The target is an HPt domain-containing protein from Chromatiaceae.

Target sequence: MSPNPVSQFDSLSARDEESALESAGDDAALAAELFEALIMGLPAEIESLRACLGESDWPGLAEYAHQTRGATRYCGVPALDAAIEALERAARASDPLRCSEGLAQVEVQVKRLVEP

Starting binder sequence: SRRALKRMLMYEINLLFVLIMAALAGEYDPDKPPEPSPQYERFLSNLSIPALEKFLPIFEKDFEKAKREQERRRRQ

The predicted pose of the binder on its target:
Amino acid sequence: MSPNPVSQFDSLSARDEESALESAGDDAALAAELFEALIMGLPAEIESLRACLGESDWPGLAEYAHQTRGATRYCGVPALDAAIEALERAARASDPLRCSEGLAQVEVQVKRLVEP
Amino acid sequence: SRRALKRMLMYEINLLFVLIMAALAGEYDPDKPPEPSPQYERFLSNLSIPALEKFLPIFEKDFEKAKREQERRRRQ
Repeated sequence: MSPNPVSQFDSLSARDEESALESAGDDAALAAELFEALIMGLPAEIESLRACLGESDWPGLAEYAHQTRGATRYCGVPALDAAIEALERAARASDPLRCSEGLAQVEVQVKRLVEP
Repeated sequence: SRRALKRMLMYEINLLFVLIMAALAGEYDPDKPPEPSPQYERFLSNLSIPALEKFLPIFEKDFEKAKREQERRRRQ
């Protein structure tokens, strides 16, 4: 039995270094700098998502989530990227419970990247 | 100045980012000028000038790929 079989995001790696390198044109220094830039910017992105959730602004939540994926796609962060995708889909469905659970999961996956 | 150089690189990459995202969504219109994304500017501001210089050709290549894919989908 796996340590947490009910968490579909925990079965994905937090950081996939091979994917990060491919996105950076196989430049390891660039890949590292991109990851650091993502980490530095995530608190502000999370606050924007929280603000949209608290205001029940589902279109805004979907847009911020969509744009955050534009950044995470270059950084080799499959668990976080999947969590944000799930949040975007929940926001497009205007589903308050799924949005609340989705943002909580995004926050979990951010912690997994910065607090291993 | 190095500050001016960084701002110019960030602006160019940001516009390419916006164009890439539009093309991936099937919404790229060559007659509609793009505008930079303030959110993506923050991400780019955390990169060094050498990193931005390396990232620019990656974005140029990705934009060309995204445009070709949009054209392919429109023919189907």

None of these binders has been made or assayed, so every structure and binding effect is a prediction.

## Candidate 1: Ile58Asn

Q: Ile58, in the binder's third helix, rests against target Ala24. What does a swap to asparagine do?

A: Predicted binding is far weaker. The candidate cannot be placed reliably on the target, so its contacts are unknown, but a polar amide probably suits alanine's methyl group poorly. The starting binder remains the parent sequence, the best design so far and the base for the next swap.

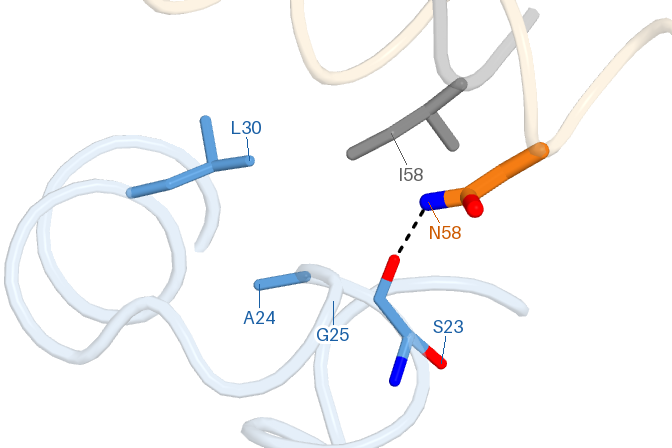
Ile58Asn near target Ala24 and Leu30, with the old side chain gray, the new one orange and target residues blue. The close-ups each come from a single predicted structure, whose polar contacts are dashed; the text goes by what most predictions agree on, which may be fewer bonds.

## Candidate 2: Phe17Met

Q: Phe17, in the binder's first helix, lies against target Gly70. How does methionine compare?

A: Predicted affinity is much higher, and this candidate becomes the parent sequence. Met17 touches target Ala71, binder Met21 reaches target Arg69, and binder Tyr40 gains hydrogen bonds to the backbone and side chain of target Gln67. A flexible chain may fit this patch of small residues better than a rigid ring, letting its neighbors settle in.

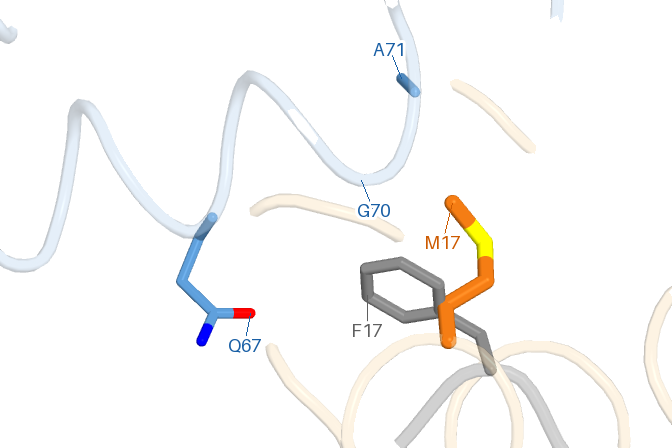
Phe17Met beside target Gln67, Gly70 and Ala71.

## Candidate 3: Met21Tyr

Q: Also in the first helix, binder Met21 touches target His66, Arg69 and Gly70, and its backbone hydrogen-bonds to His66. What happens with tyrosine?

A: The swap makes predicted binding much weaker, so Met21 stays. Tyr21 meets target His66 and Arg73, and binder Ala51 reaches target Glu33. However, binder Met17 leaves target Ala71, and binder Tyr40 loses its hydrogen bonds to target Gln67. The bulky ring may push these neighbors out of position.

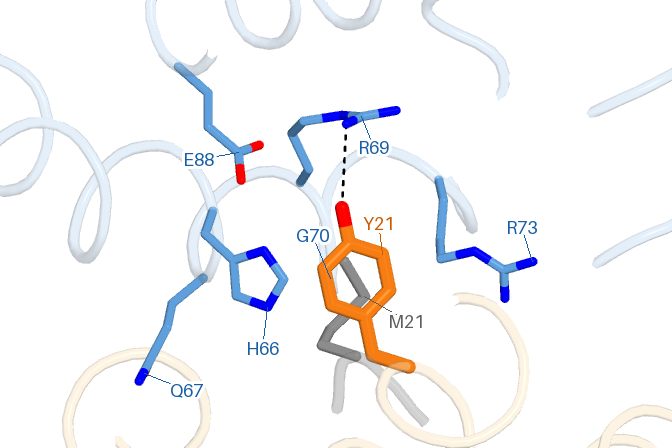
Met21Tyr with target His66, Arg69, Gly70 and Arg73.

## Candidate 4: Phe59Val

Q: Binder Phe59, in the third helix, sits against target Tyr74. What is the effect of valine?

A: Predicted binding is stronger, and Val59 joins Met17 in the parent sequence. Valine still touches Tyr74, while binder Gln39 gains contact with target Glu45 and binder Ala51 with target Glu33. Binder Leu47 loses target Ala37. The smaller side chain plausibly keeps a hydrophobic contact while letting the binder seat more comfortably.

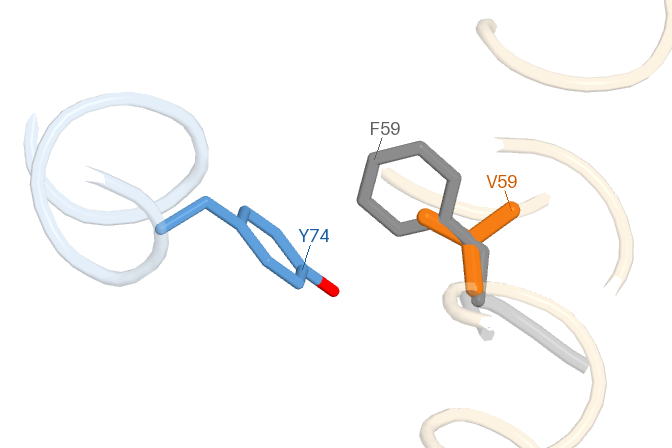
Phe59Val next to target Tyr74.

## Candidate 5: Gln39Thr

Q: Gln39, in the binder's second helix, hydrogen-bonds to target Glu45 and Thr68 and lies against Glu45, Tyr64 and Gln67. How does the shorter threonine fare?

A: Predicted affinity is about the same, and Gln39 stays. Thr39 keeps the Glu45 bond and the Gln67 contact but loses Thr68 and Tyr64. New contacts may compensate: binder Arg42, Phe43 and Leu47 meet target Gly41, Cys75 and Ala37, respectively.

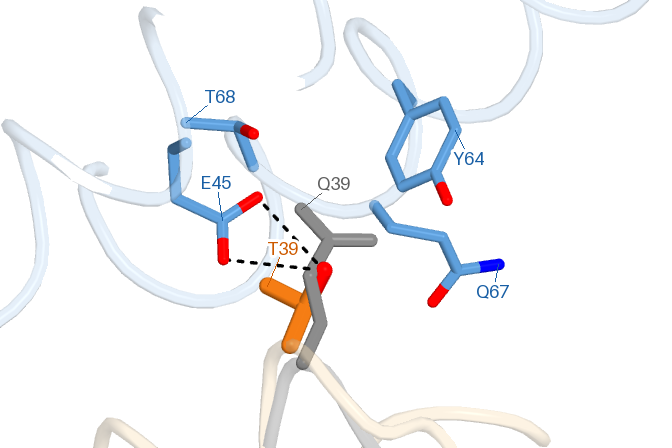
Gln39Thr among target Glu45, Tyr64, Gln67 and Thr68.

## Candidate 6: Tyr40His

Q: Binder Tyr40, in the second helix, touches target Gln67 and Gly70 and hydrogen-bonds to the backbone and side chain of Gln67. What if it becomes histidine?

A: Predicted binding hardly changes, so Tyr40 is retained. His40 loses Gly70 but preserves the bonds to Gln67, which may be this position's main job. Elsewhere, binder Gln39 loses its hydrogen bonds and Lys54 some packing, while binder Arg42, Phe43 and Leu47 gain contacts.

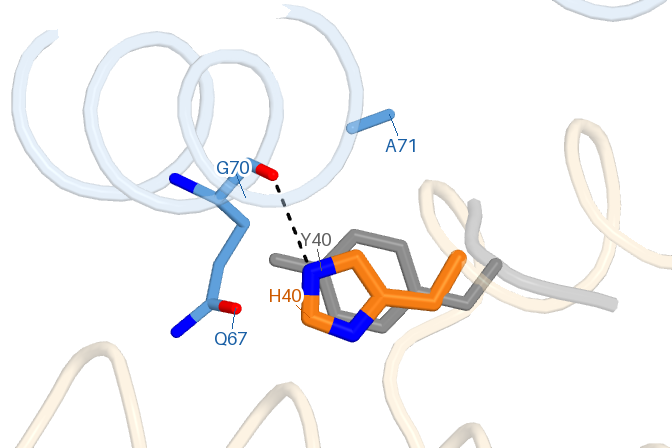
Tyr40His with target Gln67, Gly70 and Ala71.

## Candidate 7: Asn46Lys

Q: In the second helix, binder Asn46 leans on target Ala37 and Met40. What does lysine do here?

A: The swap leaves predicted affinity essentially level and is not kept. Lys46 touches the same residues, and binder Phe55 picks up target Leu30. Lysine's carbon chain probably supplies the packing, with no salt bridge to make use of its charge.

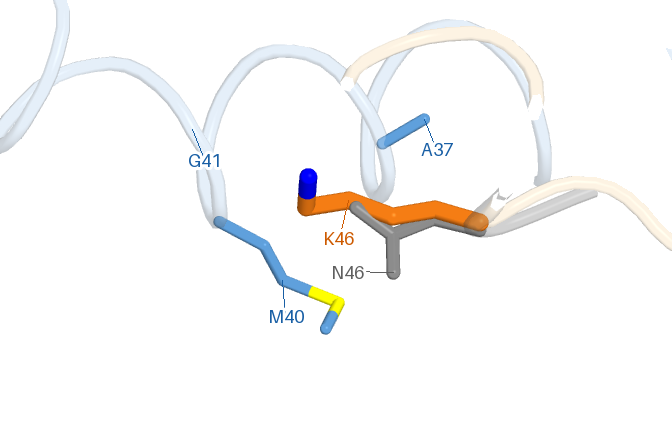
Asn46Lys near target Ala37, Met40 and Gly41.

## Candidate 8: Lys54His

Q: Binder Lys54, in the third helix, lies against target Asp27 and forms a salt bridge with it. How does histidine compare?

A: There is little difference in predicted binding, and Lys54 stays. His54 hydrogen-bonds to Asp27, and binder Phe55 gains target Leu30. The salt bridge may be worth little, as is common where water competes for surface charges.

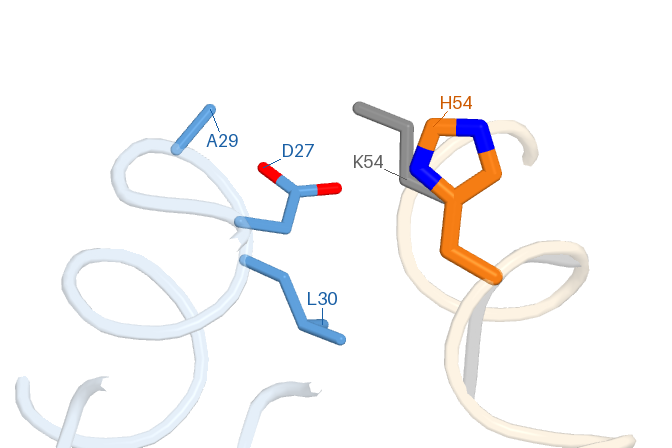
Lys54His beside target Asp27, Ala29 and Leu30.

## Candidate 9: Asn46Phe

Q: What follows when binder Asn46, which touches target Ala37 and Met40, becomes phenylalanine?

A: Predicted affinity is similar, and the parent sequence stands. The ring meets the same residues and finds no new partner. Since asparagine, lysine and phenylalanine fare alike, this position seems to care little about side-chain chemistry.

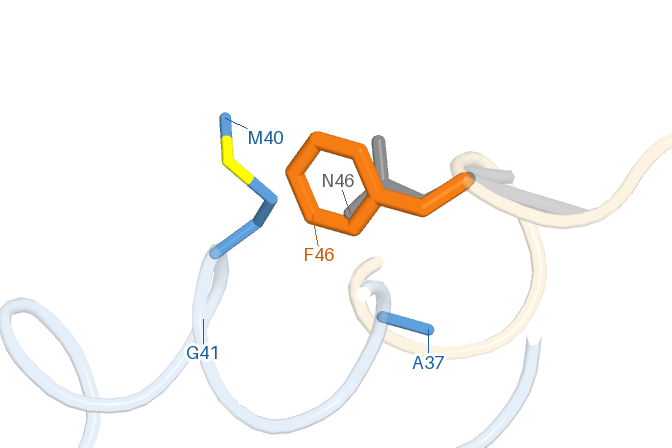
Asn46Phe with target Ala37, Met40 and Gly41.

## Candidate 10: Phe55Ala

Q: From the third helix, binder Phe55 contacts target Leu34 and Tyr74. What is the result of a swap to alanine?

A: Predicted binding holds about steady, and Phe55 is retained. Ala55 loses both partners and only grazes target Leu30, while binder Leu47 regains target Ala37. The contacts do not readily explain why removing so large a ring matters so little.

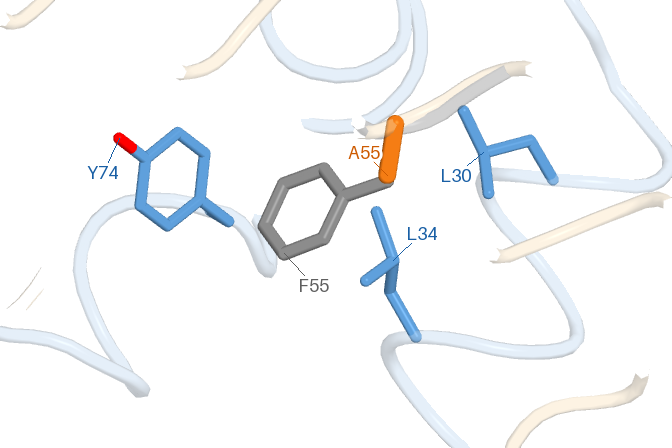
Phe55Ala among target Leu30, Leu34 and Tyr74.

## Candidate 11: Leu47Ile

Q: Leu47, in the loop between the binder's second and third helices, touches target Glu33 and Leu34. How does its isomer isoleucine do?

A: No clear shift appears in predicted affinity, so Leu47 stays. Ile47 contacts target Ala37 instead, apparently trading one patch of the target helix for another of similar value.

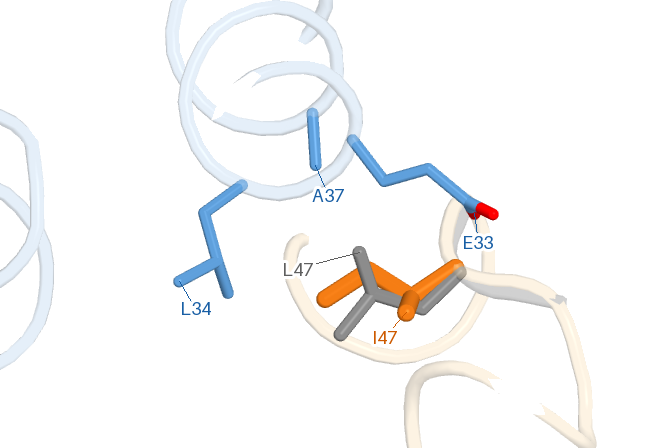
Leu47Ile near target Glu33, Leu34 and Ala37.

## Candidate 12: Gln39Leu

Q: Binder Gln39 hydrogen-bonds to target Glu45 and Thr68 and also touches Tyr64 and Gln67. What happens with nonpolar leucine?

A: Predicted binding is comparable, and the swap is set aside. Leu39 rests against target Glu45, Gln67 and Thr68 without hydrogen bonds. Target Gln67 gains a bond to binder Ser37 and loses its side-chain bond to binder Tyr40. Packing may be enough at position 39.

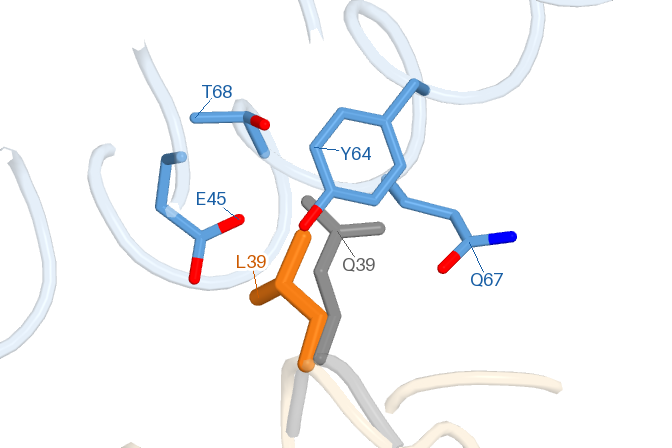
Gln39Leu with target Glu45, Tyr64, Gln67 and Thr68.

## Candidate 13: Gln39Ile

Q: What if binder Gln39, amid target Glu45, Tyr64, Gln67 and Thr68, becomes isoleucine?

A: This candidate roughly matches the parent sequence in predicted affinity and does not replace it. Ile39 touches all those residues but Thr68. Binder Ser37 again bonds to target Gln67 as binder Tyr40 loses a bond there, and binder Arg42 and Phe43 reach target Gly41 and Cys75. Together, the swaps at position 39 suggest that glutamine's hydrogen bonds are dispensable.

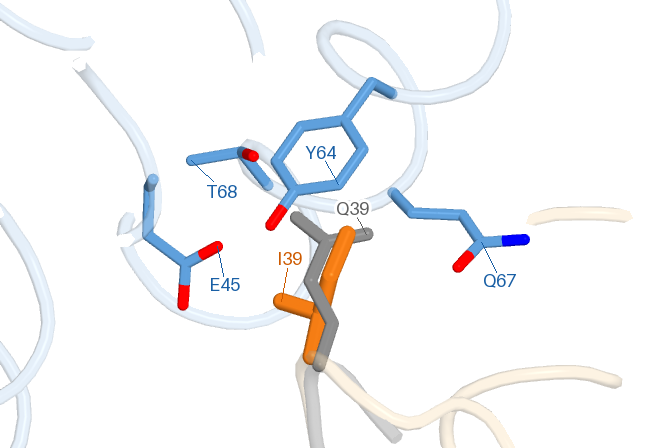
Gln39Ile beside target Glu45, Tyr64, Gln67 and Thr68.

## Candidate 14: Met21His

Q: Binder Met21 stretches across target His66, Arg69 and Gly70. How does histidine fare in its place?

A: Predicted affinity is lower, so Met21 stays. His21 keeps those contacts and hydrogen-bonds to target His66 and Gly70, and binder Ser37 and Leu47 gain contacts too. Yet binder Met17 loses target Ala71, and binder Tyr40 its bond to the target Gln67 side chain. Tyrosine causes these losses as well, suggesting that a ring here disturbs the neighboring fit.

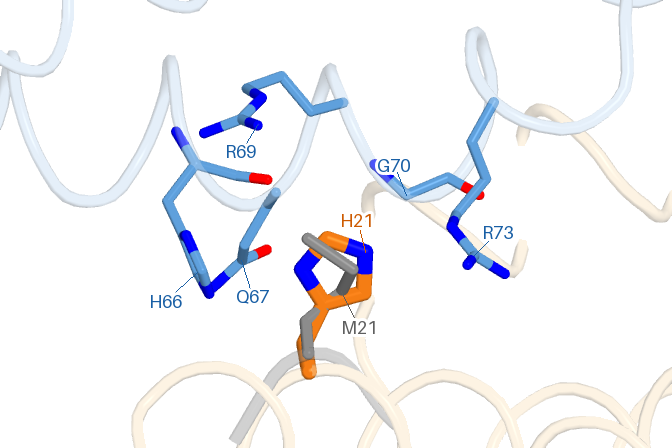
Met21His with target His66, Gln67, Arg69 and Gly70.

## Candidate 15: Arg42Leu

Q: Binder Arg42, in the second helix, touches target Ala44. What does leucine change?

A: Predicted binding is nearly unchanged, and Arg42 is kept. Leu42 only brushes target Gly41 and Ala44, while binder Leu47 regains target Ala37. Arginine's charge probably contributes little beside these uncharged residues.

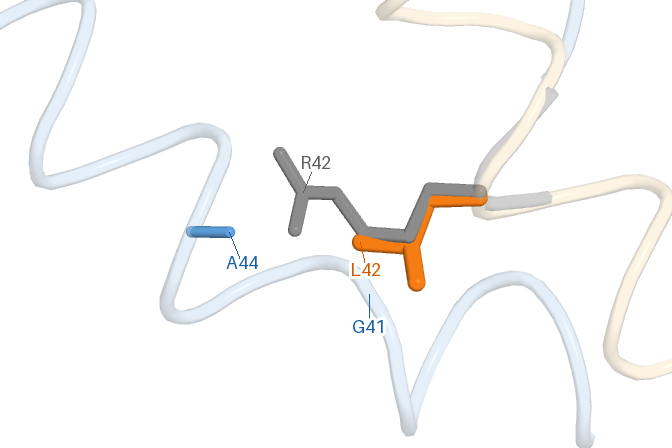
Arg42Leu near target Gly41 and Ala44.

## Candidate 16: Asp62Asn

Q: In the third helix, binder Asp62 forms a salt bridge with target Arg73 and both touches and hydrogen-bonds to target Tyr74. What is the effect of neutral asparagine?

A: The swap barely moves predicted affinity, and Asp62 remains. Asn62 keeps only the hydrogen bond to Tyr74, which suggests that the charge pairing adds little.

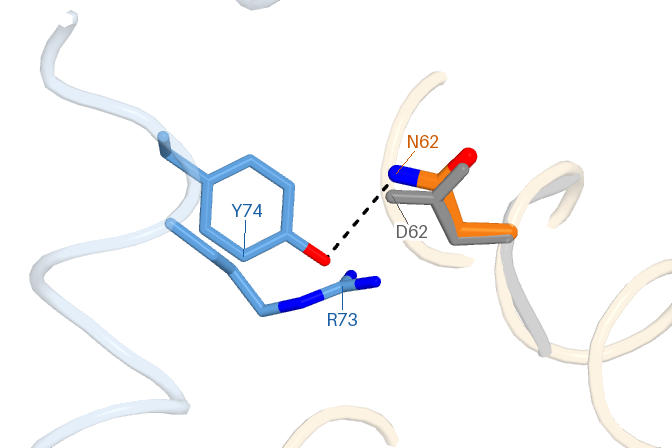
Asp62Asn beside target Arg73 and Tyr74.

## Candidate 17: Lys54Leu

Q: Binder Lys54 pairs its charge with target Asp27. What happens when leucine replaces it?

A: Predicted binding is much the same, so the parent sequence stands. Leu54 leaves Asp27 and meets target Leu30. A hydrophobic contact may stand in for the salt bridge, or, given the similar result with histidine, the position may simply matter little.

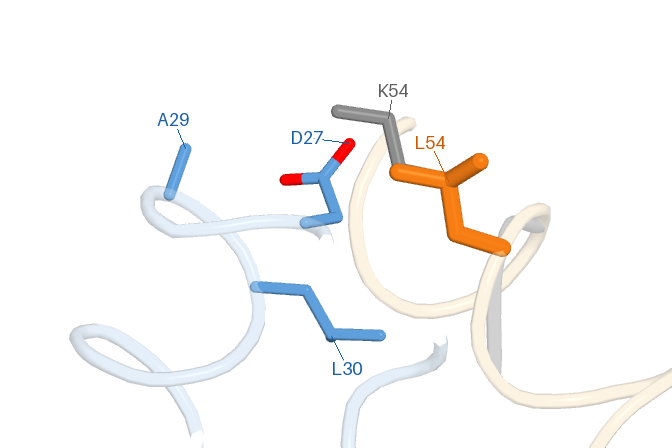
Lys54Leu with target Asp27, Ala29 and Leu30.

## Candidate 18: Met21Gln

Q: How does glutamine compare with binder Met21, which contacts target His66, Arg69 and Gly70?

A: The two are about equal in predicted affinity, and Met21 stays. Gln21 keeps the backbone bond to target His66, adds a bond to that residue's backbone and lies against Gly70. Glutamine is polar but flexible and similar in length to methionine, so shape probably matters more here than polarity.

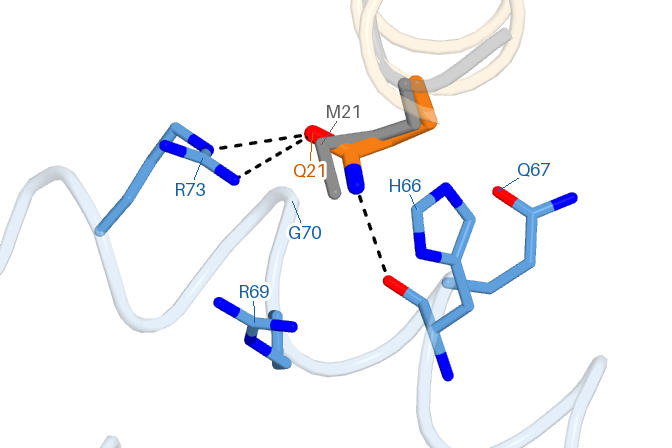
Met21Gln near target His66, Arg69 and Gly70.

## Candidate 19: Arg42Ile

Q: Binder Arg42 rests against target Ala44. What does a swap to isoleucine do?

A: Predicted binding shows no real change, and the swap is not carried forward. Ile42 makes no lasting contact with the target, while binder Leu47 regains target Ala37. As with leucine, this suggests that position 42 is peripheral.

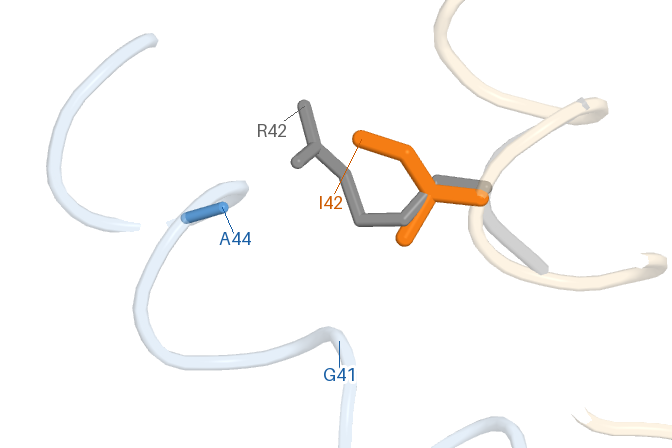
Arg42Ile with target Gly41 and Ala44.

## What the predictions favor

The best design carries Phe17Met and Phe59Val, and its predicted binding is far stronger than that of the starting binder.

Final sequence: SRRALKRMLMYEINLLMVLIMAALAGEYDPDKPPEPSPQYERFLSNLSIPALEKFLPIVEKDFEKAKREQERRRRQ

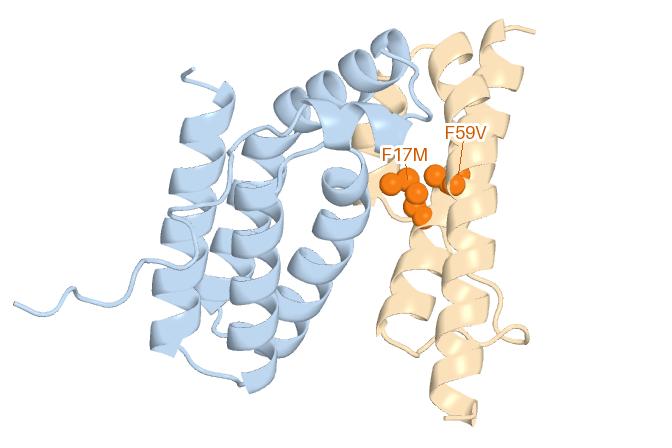
The final complex, with the target pale blue, the binder pale orange and the side chains changed by Phe17Met and Phe59Val as orange spheres.

The predictions favor slim, flexible side chains facing the target helix from His66 to Ala71: methionine at binder position 17, and methionine or glutamine at 21. In the binder's third helix, they favor hydrophobic Ile58 against target Ala24 and compact Val59 against target Tyr74.

The modelled interface also uses a hydrogen-bonding ring, tyrosine or histidine, at binder position 40 against target Gln67. Binder Phe43 covers target Leu34, Ala37, Leu38 and Ala71, and binder Ser48 hydrogen-bonds to target Glu33, though no swap tests either. Binder positions 39, 42, 46, 47, 54, 55 and 62 tolerate the individual swaps tried, even those that remove a salt bridge.

For higher predicted affinity, avoid rings at binder position 21, phenylalanine at 17 or 59, and a polar residue such as asparagine at 58.